Scientist: The target is a DpnD/PcfM-like protein from Butyrivibrio: MATAKVNAKIELQFGDKAINEEQLISMAKNAYGKKDIKNLDIYVKPEESKAYYVVNNDITGNFDL

The starting design is an antibody Fv, numbered sequentially along each chain: VH: DVKLVESGGGLVKLGGSLKLSCAASGFTFSHALMSWVRQTPEKRLELVAVIQAVGGDAYYPDTVKGRFTISRDNAQNTLYLQMSSLKSEDTALYYCARIVYRTGFAMLYWGQGTTLTVSS VL: DVVMTQTPLSLPVSLGDQASISCRSSQSLDNSFRGTSLHWYLQKPGQSPKLLIYKVSNRASGVPDRFSGSGSGTDFTLKISRVEAEDLGVYFCSQSDLPTSTFGGGTKLEIK

How does it sit?

Colleague: Every structure and outcome here comes from a structure prediction model, with no binding measured. The Fv lies mainly against the target's strands. Heavy-chain A53 and V54 form backbone hydrogen bonds with target T60, while the heavy-chain CDR-H3 loop covers target Y43 and V54. Salt bridges join light-chain R34 to target D41, light-chain D97 to target K45, and heavy-chain D57 to target K50.

Scientist: Taking that as the baseline, what about light-chain R34T? Besides pairing with target D41, the arginine rests against target Y43 and hydrogen-bonds to it.

Colleague: Predicted affinity decreases, and the model cannot place this candidate reliably. Threonine is short and neutral, so it probably cannot replace either the reach or the charge.

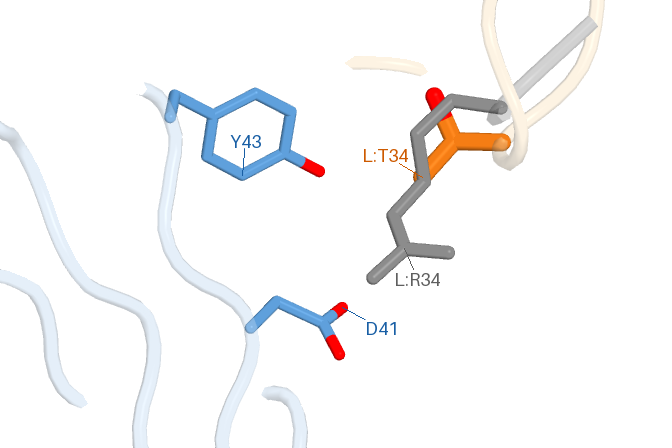
Light-chain R34T beside target D41 and Y43, with the old side chain gray, the new one orange and target residues blue. Throughout, dashed lines are the polar contacts of just the one model drawn; the text follows the consensus of the predictions, so the two can differ.

Scientist: And heavy-chain V54H with D57S? The valine touches target I59 and bonds to the T60 backbone. The aspartate pairs with target K50, bonds through its backbone to N62, and lies near D64.

Colleague: That is a much poorer predicted binder, with an uncertain pose. Serine gives up the charge and histidine may crowd the backbone pairing, but their effects cannot be separated.

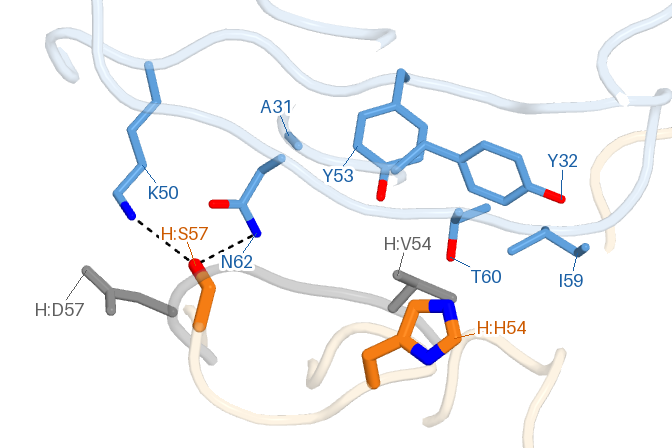
Heavy-chain V54H and D57S near target K50, I59, T60 and N62.

Scientist: Suppose that aspartate, target K50's partner, changes alone, as heavy-chain D57N?

Colleague: The candidate is inferior by the score and has no dependable pose. Asparagine keeps the shape but drops the charge, suggesting that attraction to target K50 outweighs any repulsion from target D64.

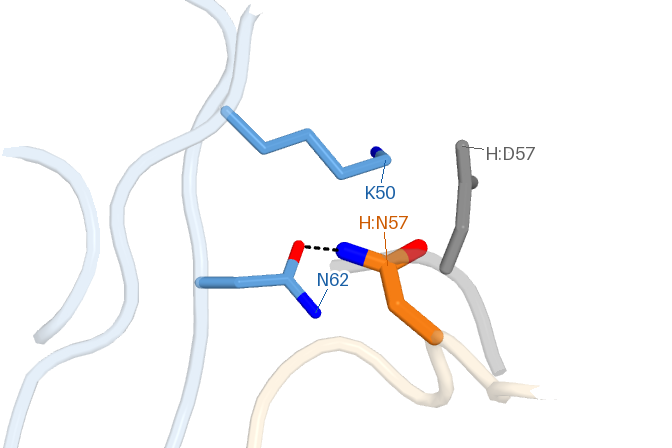
Heavy-chain D57N with target K50 and N62.

Scientist: What about heavy-chain G56L with Y101D? The glycine grazes target N62, while the tyrosine hydrogen-bonds to target D41 and lies against V54 and N57.

Colleague: The pair is predicted to diminish binding sharply, and the placement is unclear. Aspartate would remove a ring and put a negative charge near target D41, though leucine could also strain a loop that relies on glycine.

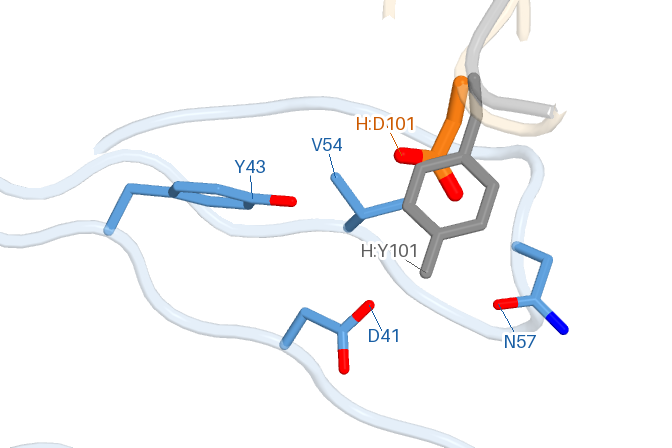
Heavy-chain Y101D among target D41, Y43, V54 and N57.

Scientist: How about heavy-chain Y101R at that same site, with light-chain P99I? The proline sits against target Y52.

Colleague: By the model, this one is far less likely to bind, and no trustworthy pose emerges. Arginine might pair with target D41 yet cover V54 poorly, and losing proline might loosen the light-chain loop. Either could be responsible.

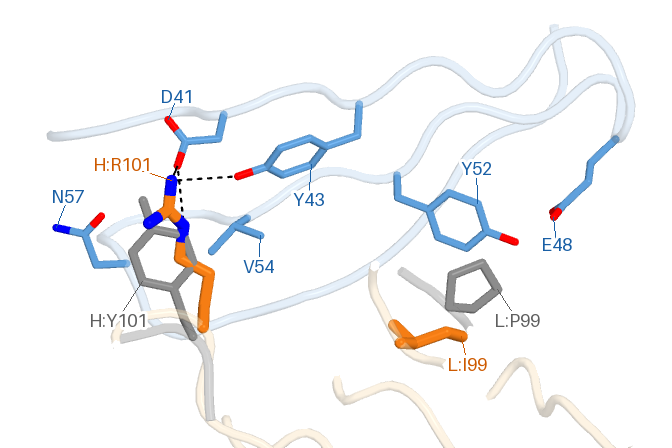
Heavy-chain Y101R and light-chain P99I near target D41, Y52, V54 and N57.

Scientist: And heavy-chain Y101S alone, replacing the ring that meets target D41, V54 and N57?

Colleague: It is a poorer predicted binder, without a settled position. Serine keeps a hydroxyl but is probably too small to reach target D41 or cover that patch.

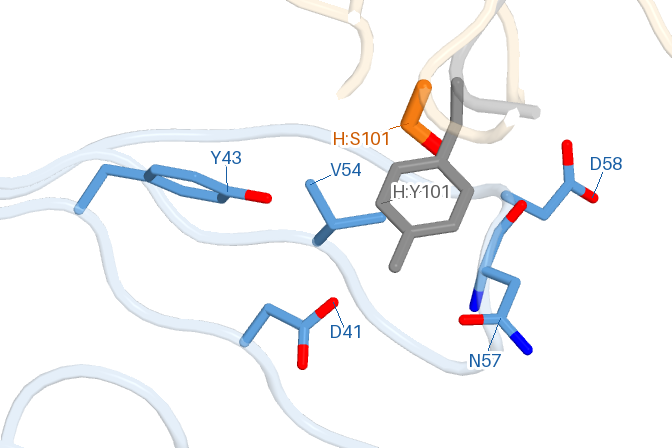
Heavy-chain Y101S with target D41, V54 and N57.

Scientist: What of heavy-chain A53L with light-chain R34Y? The alanine bonds to the target T60 backbone, and the arginine holds target D41 and Y43.

Colleague: Predicted affinity decreases steeply, with the pose in doubt. Tyrosine cannot form the salt bridge, and leucine may be too bulky beside the paired backbones. Their shares are unknown.

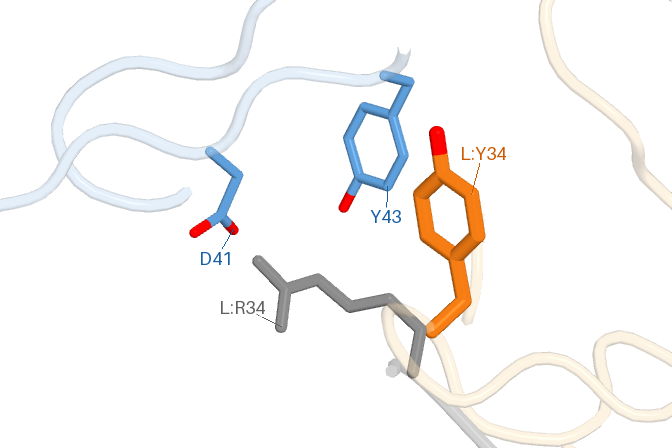
Light-chain R34Y beside target D41 and Y43.

Scientist: Take heavy-chain G55D with D57G. The glycine only brushes target G61 and N62, and the aspartate engages target K50.

Colleague: The result is inferior by the score, and its geometry is unreliable. An acid two positions earlier apparently does not stand in for the original, although moving a glycine could also reshape the loop.

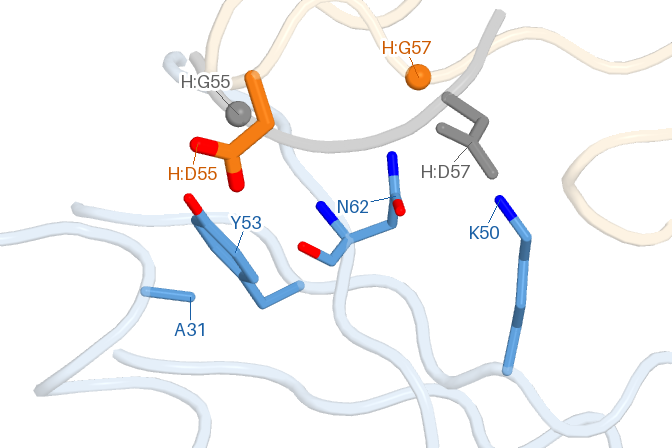
Heavy-chain G55D and D57G near target K50, Y53 and N62.

Scientist: What happens with light-chain R34G, removing the side chain that meets target D41 and Y43?

Colleague: Predicted affinity decreases. Glycine keeps no consistent contact, and the heavy chain's contacts shift too. Heavy-chain A53 loses its backbone bond to target T60, Q52 moves its hydrogen bond from target N62 to T60, and D57 gains contact with target N62. The arginine may therefore help position the whole Fv.

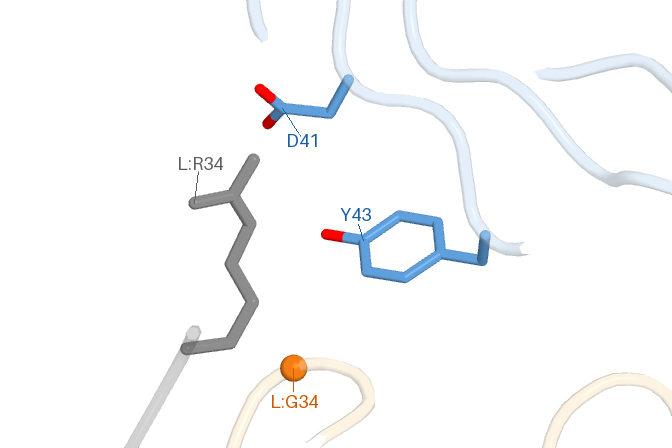
Light-chain R34G with target D41 and Y43.

Scientist: And heavy-chain L33S with D57G? The leucine just skims target T60, while the aspartate pairs with target K50.

Colleague: This candidate is less likely to bind, by the model, which leaves its pose unresolved. That fits the other losses of this aspartate, but the serine may contribute.

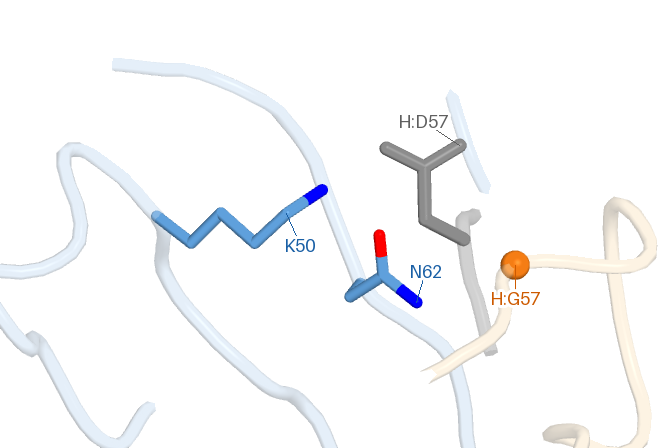
Heavy-chain D57G with target K50 and N62.

Scientist: What about heavy-chain H31Y? The histidine hydrogen-bonds to target D58 and leans on D58 and I59.

Colleague: The swap is predicted to diminish binding greatly, with no credible placement. The longer tyrosine may not fit where histidine does, though the contacts alone don't explain so large a drop.

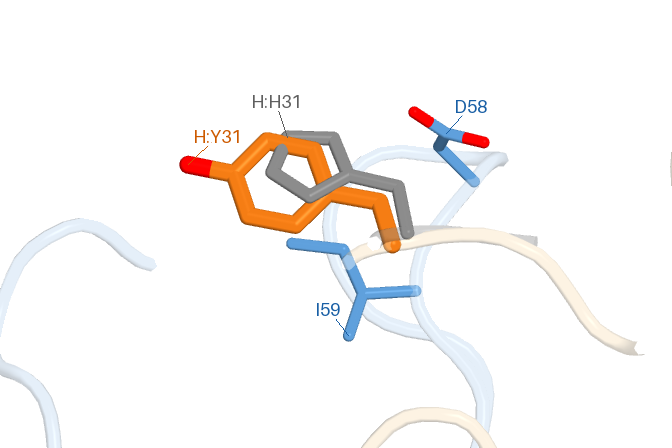
Heavy-chain H31Y beside target D58 and I59.

Scientist: How about heavy-chain F105V with light-chain D97Y? The phenylalanine covers target Y43 and V54, and the aspartate pairs with target K45.

Colleague: It is far inferior by the score, and the model cannot seat it with confidence. Less hydrophobic coverage and a missing salt bridge are both plausible causes.

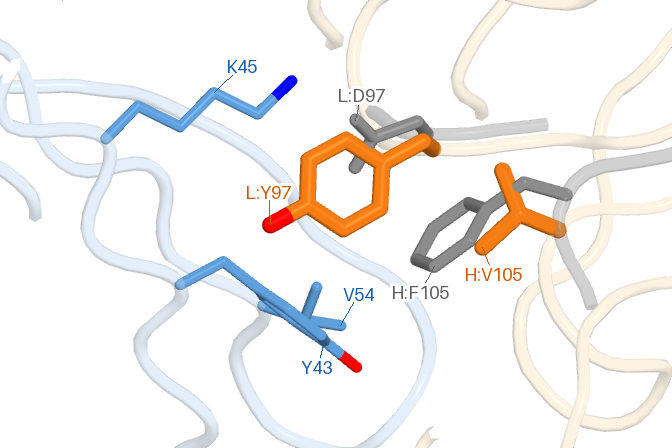
Heavy-chain F105V and light-chain D97Y with target Y43, K45 and V54.

Scientist: Consider heavy-chain Q52L with Y101F. The glutamine touches target T60 and G61 and hydrogen-bonds to N62, while the tyrosine bonds to target D41 and covers V54 and N57.

Colleague: Predicted affinity increases, and both swaps enter the baseline. Leucine contacts target Y52 as well as T60, G61 and N62. Phenylalanine still meets target D41, V54 and N57, without the hydrogen bond. Heavy-chain V54 leaves target I59, while heavy-chain D57 has less contact with target K50 and rearranges against N62. Nonpolar contact seems to make up for the lost polar groups, but neither swap can take sole credit.

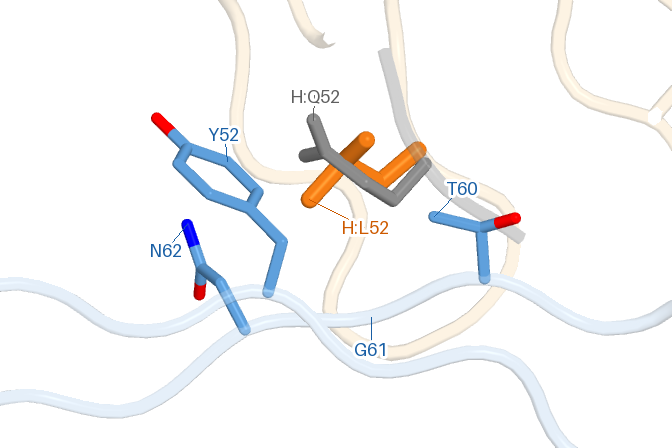
Heavy-chain Q52L with target Y52, T60, G61 and N62.

Scientist: From there, what about light-chain L98Y? The leucine touches target Y52 and T60, and its backbone bonds to target K45.

Colleague: This is a better predicted binder and becomes the baseline. Tyrosine keeps those contacts, adds target Y43 and V54, and hydrogen-bonds to the backbone of target Y53 and G61. Heavy-chain L33 and A53 also gain contacts with target T60, as does light-chain F33 with target D41. The ring probably fills space across the strands while its hydroxyl anchors it.

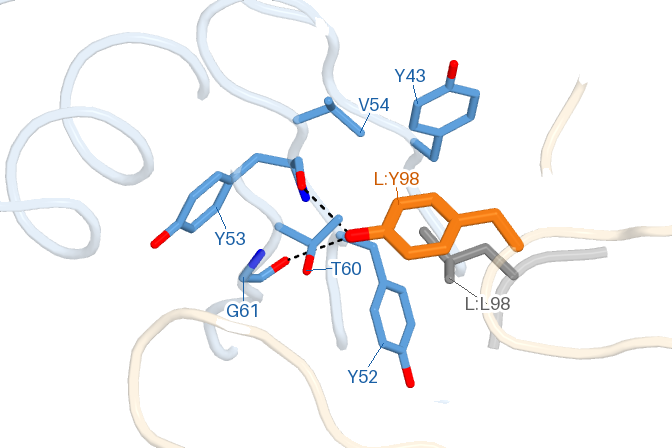
Light-chain L98Y among target Y43, Y52, Y53, V54, T60 and G61.

Scientist: And light-chain Y98R, replacing the ring that spans target Y43, Y52, V54 and T60?

Colleague: Predicted affinity decreases markedly, and the pose becomes uncertain. Arginine has length, but its charge probably suits this largely nonpolar patch badly, especially near target K45.

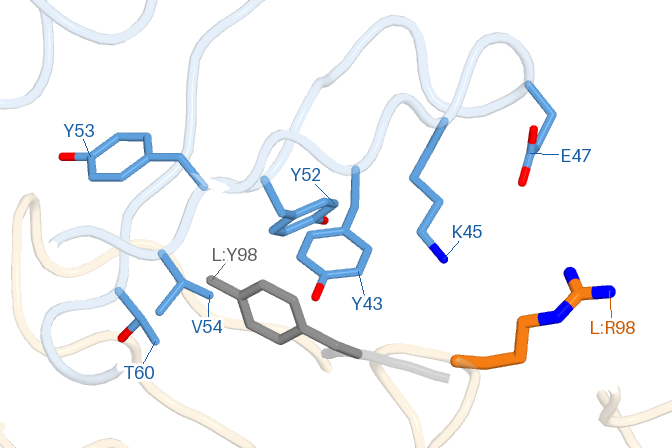
Light-chain Y98R, laid onto the earlier design's pose, near target Y43, K45, Y52 and V54.

Scientist: What about light-chain Y98S, at the same tyrosine with its bonds to the target Y53 and G61 backbone?

Colleague: The model finds it much less likely to bind and gives no firm placement. Serine presumably leaves the patch unfilled, with its hydroxyl too far from those backbone groups.

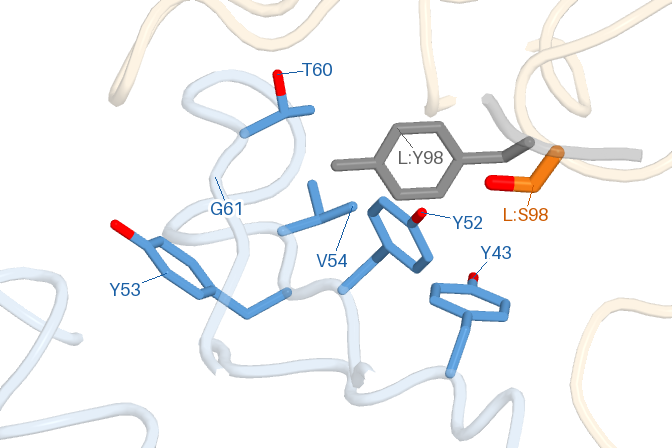
Light-chain Y98S with target Y43, Y52, Y53, V54, T60 and G61.

Scientist: And heavy-chain L52F? The leucine lies against target Y52, T60, G61 and N62.

Colleague: That swap is predicted to boost binding, so it joins the baseline. Phenylalanine meets the same residues, perhaps lying more snugly over target G61, which has no side chain. Heavy-chain H31 loses its hydrogen bond to target D58, and heavy-chain D57 returns to a backbone bond with target N62, near D64. The contacts alone don't establish why it gains.

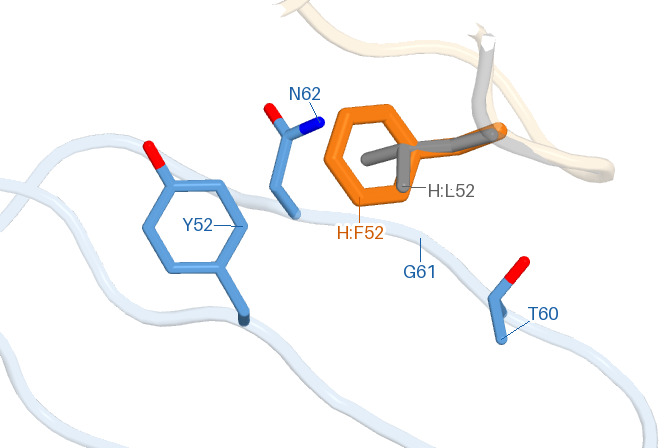
Heavy-chain L52F with target Y52, T60, G61 and N62.

Scientist: Which design comes out best overall?

Colleague: The one carrying heavy-chain Q52F and Y101F with light-chain L98Y. It is a far better predicted binder than the start, with a confidently modelled interface.

Its sequences are: VH: DVKLVESGGGLVKLGGSLKLSCAASGFTFSHALMSWVRQTPEKRLELVAVIFAVGGDAYYPDTVKGRFTISRDNAQNTLYLQMSSLKSEDTALYYCARIVFRTGFAMLYWGQGTTLTVSS VL: DVVMTQTPLSLPVSLGDQASISCRSSQSLDNSFRGTSLHWYLQKPGQSPKLLIYKVSNRASGVPDRFSGSGSGTDFTLKISRVEAEDLGVYFCSQSDYPTSTFGGGTKLEIK

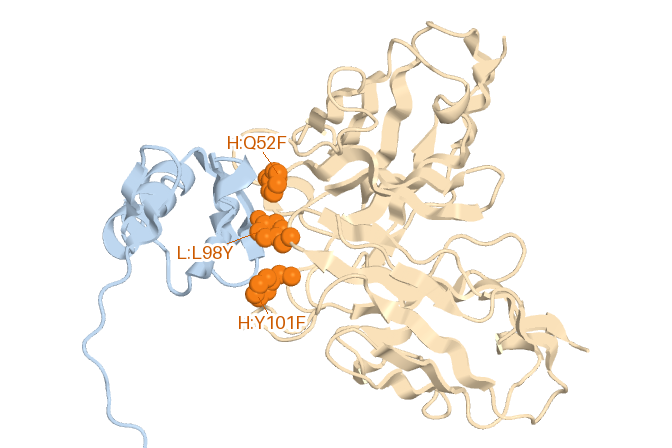
The whole final complex, with the target pale blue, the binder pale orange and side chains that differ from the start as orange spheres.

Scientist: So what does this target want from a binder?

Colleague: The predictions favor aromatic rings across its strands. Tyrosine at light-chain 98 covers target Y43, Y52, V54 and T60 and bonds to the Y53 backbone. Phenylalanine suits heavy-chain 52, over target Y52 and T60 through N62, while the phenylalanines at heavy-chain 101 and 105 share target V54.

Around those rings, the predictions favor keeping complementary charges: light-chain R34 for target D41, heavy-chain D57 for target K50 and, on less direct evidence, light-chain D97 for target K45. Heavy-chain A53 and V54 supply the backbone pairing with target T60.

They argue against neutralizing those salt bridges, or putting small polar or charged side chains at light-chain 98 or heavy-chain 101. Nor is a larger ring welcome everywhere, since heavy-chain 31 fares much better with histidine than with tyrosine.